The target was a bacterial esterase with this sequence: MKQVIFIHGYTSSPNKKKYQIIAQELKKAGVSCSIPALPGGEYPHIKQWLEIINREVKNSKYPVVLVGHSLGTRAALLYLDKFGKKVDTVILIASFNNDCKLNRGRRDEYYPDFFDYAIDIEKVKKLANQFIVVHSKDDDSIDYSQGQRIAKELGAQLITYDHMGHFAGEEKAAENAKVFLKIVQSVL

The starting design was a 64-residue minibinder: QPPVNPGDNLQFVIAIRELRRALAEGDPEYAAKAARRVKNYYPYATPANQADGDRALDEWRASQ

The two are predicted to dock like this:
Amino acid sequence: MKQVIFIHGYTSSPNKKKYQIIAQELKKAGVSCSIPALPGGEYPHIKQWLEIINREVKNSKYPVVLVGHSLGTRAALLYLDKFGKKVDTVILIASFNNDCKLNRGRRDEYYPDFFDYAIDIEKVKKLANQFIVVHSKDDDSIDYSQGQRIAKELGAQLITYDHMGHFAGEEKAAENAKVFLKIVQSVL
Amino acid sequence: QPPVNPGDNLQFVIAIRELRRALAEGDPEYAAKAARRVKNYYPYATPANQADGDRALDEWRASQ
């Protein structure tokens, strides 16, 4: 039995249709999961996100699968780097790479402290039994090359889509949920 | 369609800001990406924000 913890992205929440579908399907399958609400809205702060993620990991009685989406991918890696806790699997969907200068750019006013410093890749890659990176070639928010780079650095399997965009949007909730579920179920 | 999620409305506003910034910086590749994000979030935005998005997309089309 594994505990699946979803780390949502910027301005997202567990109330998105995608996450409601995911939670329902995992419950039907008897899979333990949590989707914590991460605070801050437009101006989130990494310290608050990491405290909540750490609480979820510490409360798990099972090996942990971390599933990050978008800004949540950065939070997942920063969690491992700061807390040094080993987990079973890390799944990074639509991930930033580790280039803080690049990723601050035009969005520096929103979540700059997520990119105050680069993670220690050599430390972090030892803190999970496997890493899976999932990225779509047509992602307009986080370029596909960022997923390629972080996957190479982590020694991760890279799963490529052509037409999933940023894996976001309420009109695509069922399609996005299906992808998240497929990847999660492959590591259970 | 009325917005179902305030976070999507915020993403729409941010996409508009980024589109206008890209146009001002003369970065047509980034502008095209931002314009697609404006279109993707459009159904979930308030009517006032949709009106601003329409103007921003007009600005983008005029720049091409």

The site on the esterase consisted mostly of loops, with R106, E109 and Y110 contributed by helices. It offered aromatic surface at Y10 and Y110, small residues at T11, A168 and G169, and many charges: K16, R104 and R106 were basic, while E42, E109, D140, E170 and E171 were acidic. All structures and binding outcomes described here were computed, not measured. Each mutant was made from the best design so far, called the parent, and compared with it.

## Mutant 1: L10R/R37H

The substitutions fell in the binder's first and second helices, respectively. The starting design could not be placed reliably on the target, so neither old residue had known partners. Owing to L10R/R37H, the predicted complex weakened. The mutant also lacked a dependable placement, leaving no contacts to explain the loss, and the starting design remained the parent.

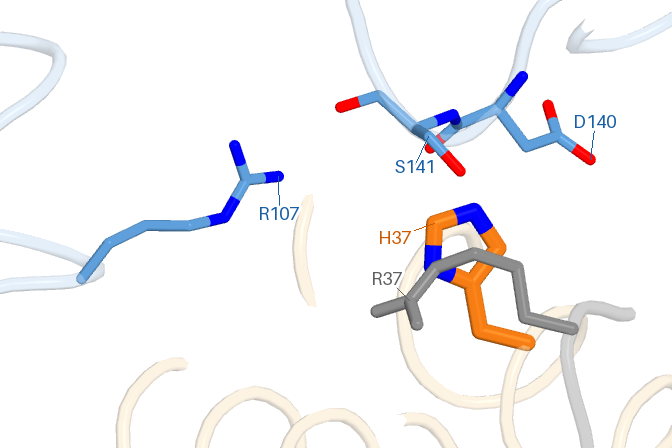
R37H near target R107, D140 and S141, with the old side chain gray, the new one orange and target residues blue. Throughout, dashed lines are the polar contacts of just the one model drawn; the description keeps to bonds found in a majority of the models.

## Mutant 2: N40T

Binder N40, in helix 2, likewise had no assignable contacts. The verdict on N40T was that it seemed to help predicted binding greatly. The binder now took a defined position, although T40 only grazed target A168 and G169. So slight a contact hardly explained the gain; the branched threonine may have helped arrange its neighbours. This mutant became the parent.

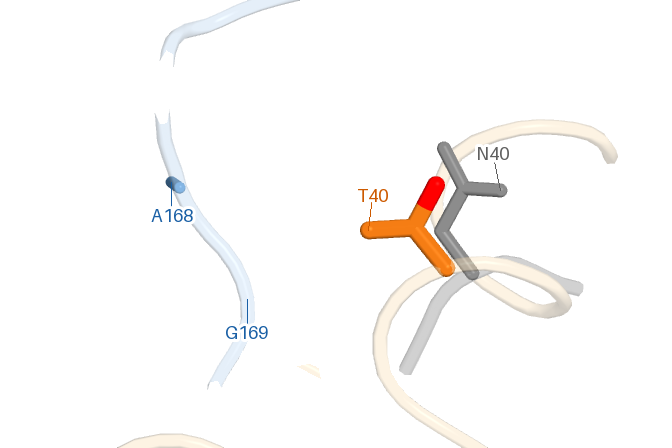
N40T beside target A168 and G169.

## Mutant 3: Y41Q

The next binder residue, Y41, rested against target A168 and G169. I judged Y41Q a heavy loser for predicted binding. The binder no longer docked convincingly, and the parent stood. Alanine and glycine leave backbone exposed for a flat ring to cover, which a flexible, polar glutamine probably did poorly.

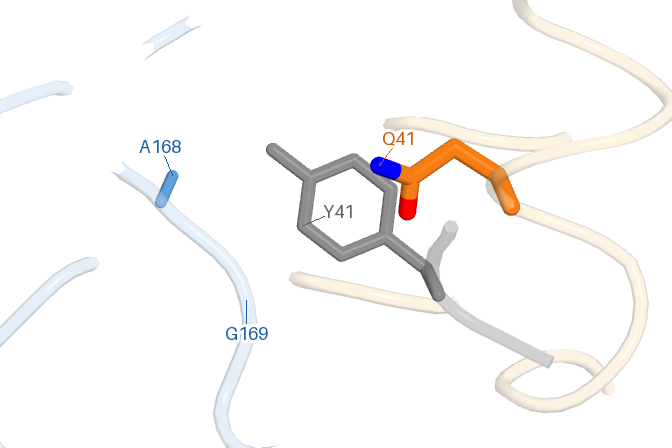
Y41Q beside target A168 and G169.

## Mutant 4: R36T

Binder R36, in helix 2, lay against target D140 and formed a salt bridge with it. When R36T was examined for binding, the computed result was a large loss relative to the parent. No reliable bound arrangement remained, and R36 was kept. Threonine, short and uncharged, presumably could not replace arginine's reach to the carboxylate.

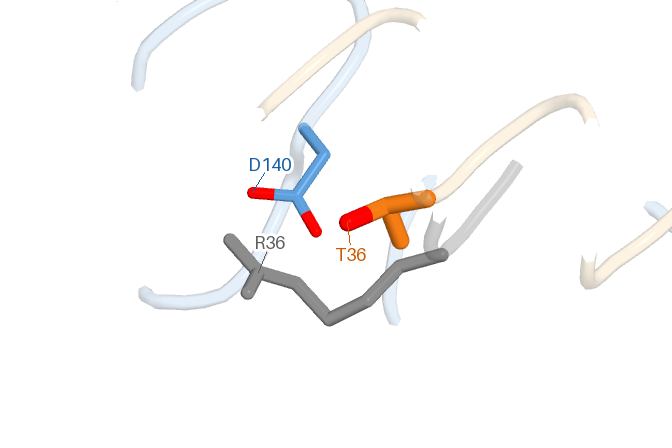
R36T with target D140.

## Mutant 5: L10K/A48E

Binder L10, in helix 1, touched target T11 and E42, whereas A48, in helix 3, had no lasting partner. Following L10K/A48E, the binder was expected to bind less tightly, and the pair was dropped. K10 touched the same residues and E48 stayed out of contact. Elsewhere, binder E18 gained a salt bridge to target R107, and binder R21 a hydrogen bond to the backbone of target R106. These contacts did not explain the loss, and neither substitution could be blamed alone.

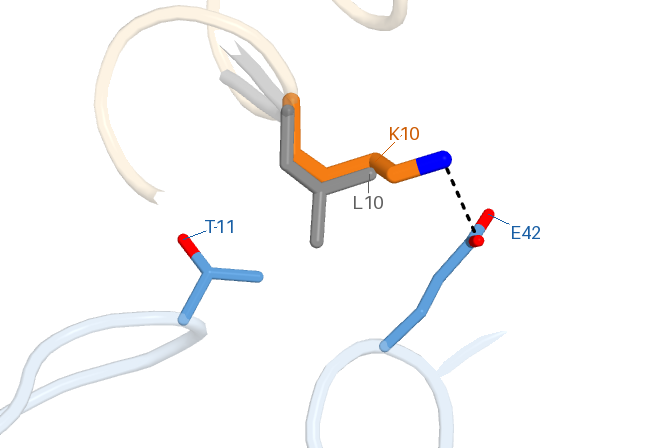
L10K with target T11 and E42.

## Mutant 6: Y30W

Binder Y30, in helix 2, leaned on target R106. With Y30W, the modelled complex stayed about as stable as before. W30 lay against target R104 instead, and binder E25 moved its salt bridge from R106 to R104. Target R106 also lost binder D27 but gained Q11 and E18 as partners. The exchanges may have roughly cancelled, and the parent was retained.

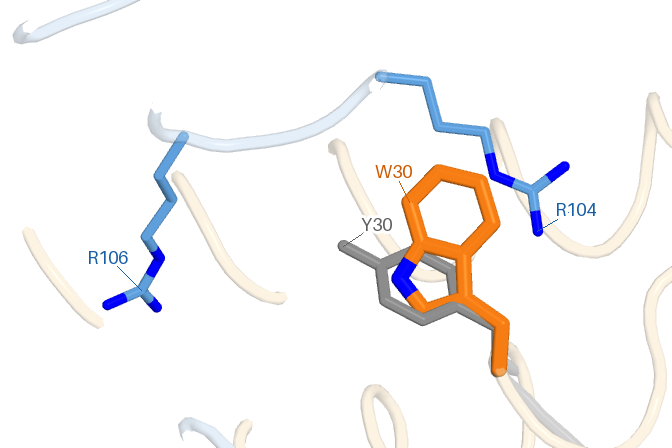
Y30W with target R104 and R106.

## Mutant 7: Y30F/A32R

This pair removed the hydroxyl from binder Y30, which contacted target R106, and replaced A32, a helix 2 residue without a regular partner. The assessment of Y30F/A32R was that it seemed to hurt predicted binding. F30 still met R106, R32 found no stable contact, and binder N5, E18 and R21 picked up interactions. Nothing in these contacts accounted for the decline, and the pair was not carried forward.

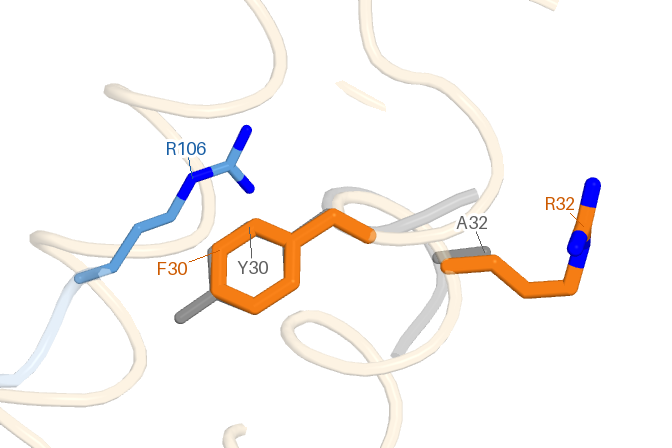
Y30F/A32R with target R106.

## Mutant 8: R36M/Y41W

In the parent, binder R36 paired with target D140, and binder Y41 covered target A168 and G169. I rated R36M/Y41W a loser for predicted binding, by a wide margin. The mutant had no trustworthy placement and was discarded. Methionine could not form the salt bridge, and tryptophan may have been too bulky, but their effects were not separated.

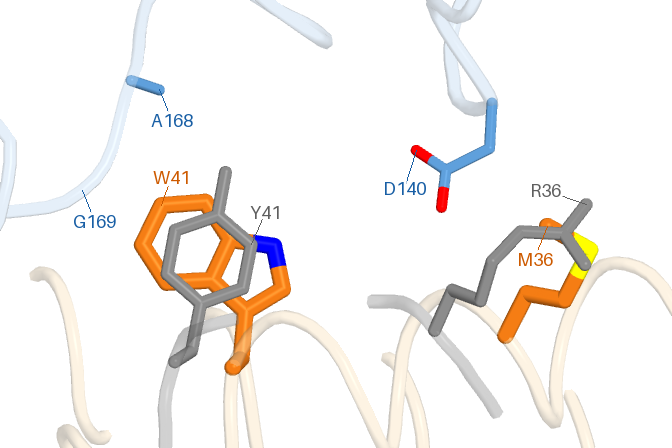
R36M/Y41W with target D140, A168 and G169.

## Mutant 9: Q11K

Binder Q11, in helix 1, hydrogen-bonded to target T11 and the backbone of target Y10. Binding was computed for Q11K, and the result was a loss relative to the parent. K11 kept the backbone bond and lay against Y10, but lost the bond to T11 and brought a positive charge near target R106. Binder E25 and D27 switched their salt bridges from R106 to target R104. Repulsion and the missing hydrogen bond were plausible causes, and Q11 stayed.

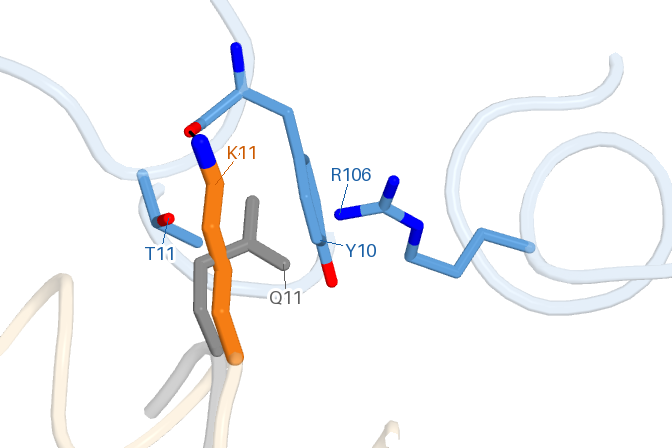
Q11K among target Y10, T11 and R106.

## Mutant 10: F12V/Y30F

Binder F12, in helix 1, made no persistent target contact, while Y30 rested on target R106. Following F12V/Y30F, the binder was predicted to bind far more tightly. V12 also stayed out of contact, and F30 shifted to target R104. Binder N5 gained a hydrogen bond to target K16, binder E18 formed a salt bridge with R106, and binder R37 stopped packing against target D140.

Since Y30F had also appeared in a losing pair, its effect could not be assumed favorable. The smaller V12 may have let the helices settle differently, but the credit belonged to the pair. Both joined N40T in the new parent.

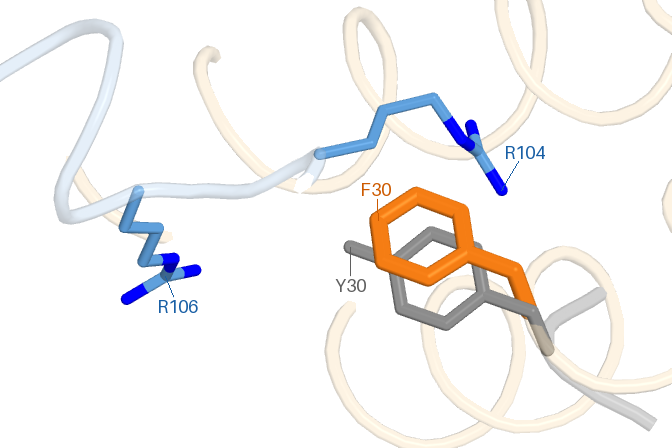
Y30F with target R104 and R106.

## Mutant 11: G7D

Binder G7, in helix 1, only brushed target T11 and K16. Owing to G7D, the predicted complex weakened sharply, and glycine was kept. Yet D7 pressed against target T11, S12 and K16 and hydrogen-bonded to S13, while binder N5 lost its bond to K16. The added contacts may have reflected crowding, with a side chain forced into a place of close approach.

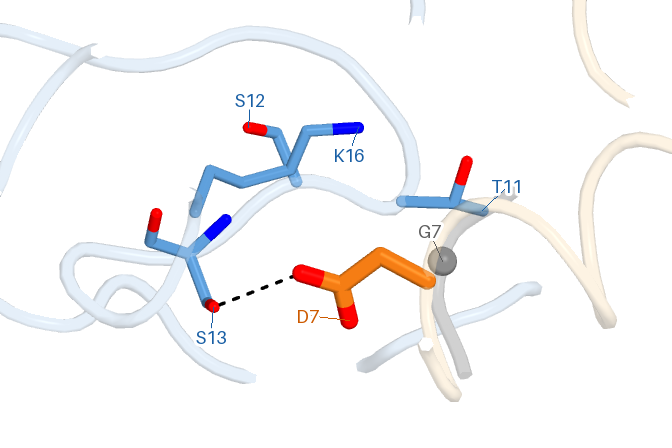
G7D among target T11, S12, S13 and K16.

## Mutant 12: E25D/Y41F

Binder E25, in helix 1, formed a salt bridge with target R104, and binder Y41 lay over target A168 and G169. I called E25D/Y41F about neutral for predicted binding, and the parent was unchanged. The shorter D25 lost its contact, while F41 preserved the packing. Unless the two effects offset each other, this suggested that both that salt bridge and the tyrosine hydroxyl were dispensable.

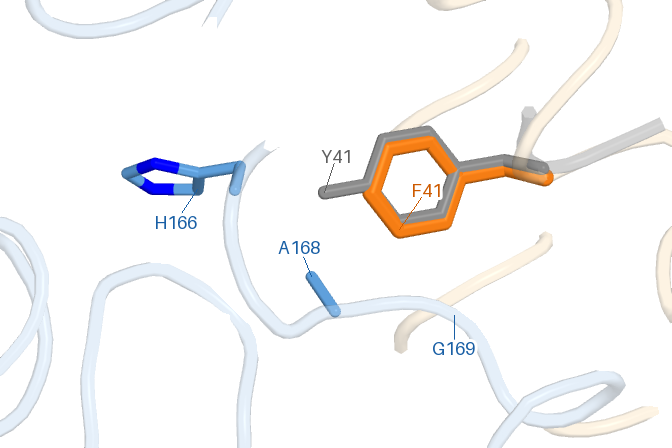
Y41F near target H166, A168 and G169.

## Mutant 13: D8K/Q11D

Binder D8, in helix 1, formed a salt bridge with target K16, touched G169 and E170, and hydrogen-bonded to the E170 backbone despite their like charges. Binder Q11 hydrogen-bonded to target T11 and R106. For D8K/Q11D, the binding prediction was a large loss relative to the parent. The mutant could not be docked with confidence and was set aside. Reversing the charge beside K16 was a likely cost, although the shorter D11 could also have contributed.

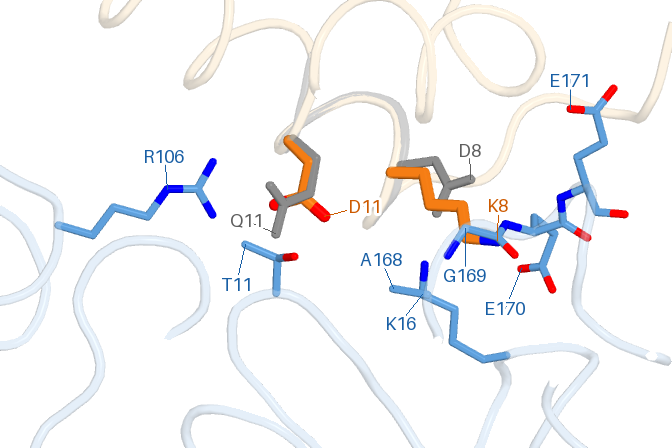
D8K/Q11D laid onto the parent's pose, near target T11, K16, R106, G169 and E170.

## Mutant 14: Q11E/I14F

Binder Q11 linked target T11 and R106, and I14, a turn further along the helix, nestled against target Y10 and Y110. Following Q11E/I14F, the binder was expected to bind much less tightly, and the parent stood. E11 merely skimmed Y10 and T11, while F14 still met both tyrosines. Binder R17 and R21 lost their salt bridges to target E42 and E109, respectively, and binder N5 lost its bond to target K16. The bulkier ring may have displaced helix 1, but losing the glutamine's hydrogen bonds was also a possible cause.

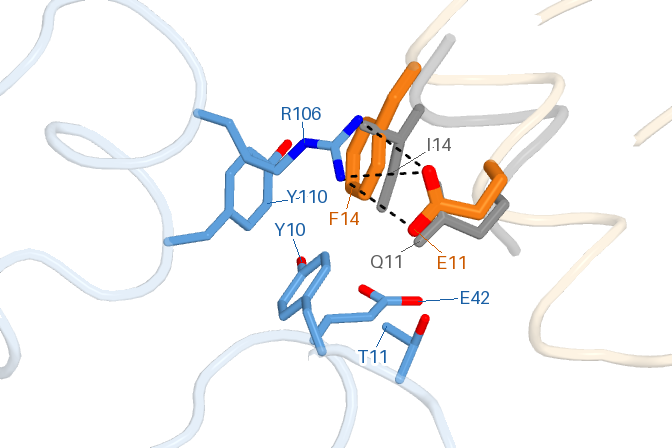
Q11E/I14F among target Y10, T11, E42, R106 and Y110.

## Mutant 15: G7M

Methionine replaced binder G7, which lay in faint contact with target T11 and K16. Owing to G7M, the modelled complex weakened greatly. No convincing placement survived, and the substitution was rejected. A charged and a nonpolar side chain had now both fared badly here, pointing to a lack of room or a need for glycine's backbone freedom.

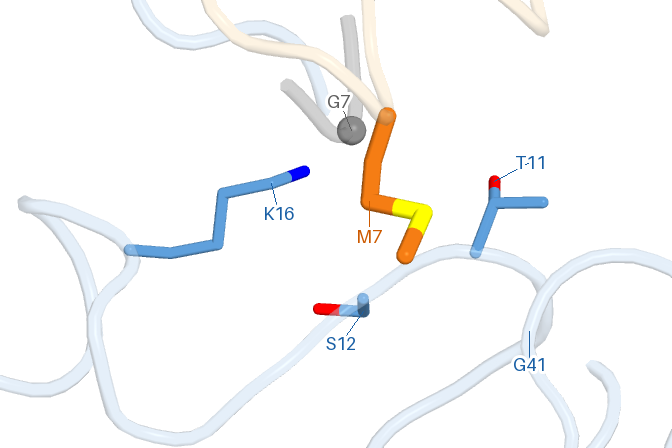
G7M near target T11, S12, K16 and G41.

## The final design and the target's preferences

The best design overall carried F12V/Y30F/N40T and had this sequence: QPPVNPGDNLQVVIAIRELRRALAEGDPEFAAKAARRVKTYYPYATPANQADGDRALDEWRASQ

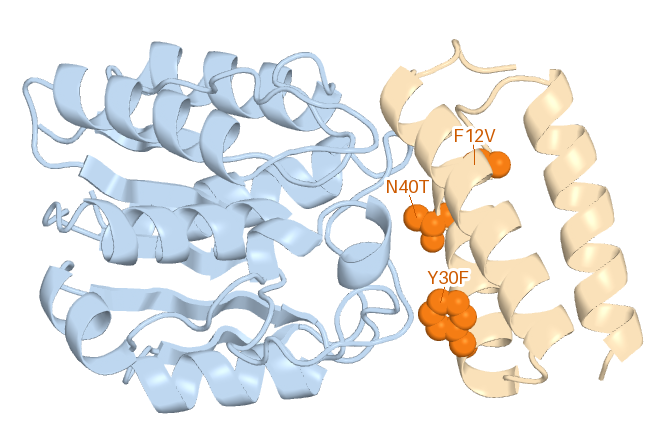
The whole final complex, with the target pale blue, the binder pale orange and the side chains of F12V/Y30F/N40T as orange spheres.

This design was predicted to bind far better than the start, through a well-defined interface. Along binder helix 1, the predictions favored glycine at 7, an acid at 8 facing target K16, and a neutral amide at 11 for target T11 and R106. Aliphatic L10 met target T11 and E42, and I14 met target Y10 and Y110. Binder R17, E18 and R21 complemented target E42, R106 and E109, although those positions were never varied, and 8, 10 and 14 were changed only in pairs.

On helix 2, the predictions favored an aromatic ring at 30 against the target's arginines, arginine at 36 for target D140, threonine at 40, and tyrosine or phenylalanine at 41 over target A168 and G169. They also favored valine at 12, outside the interface, together with F30. They disfavored adding a side chain at 7, removing the charge at 36 or the ring at 41, and every mutant that placed a charge at 11.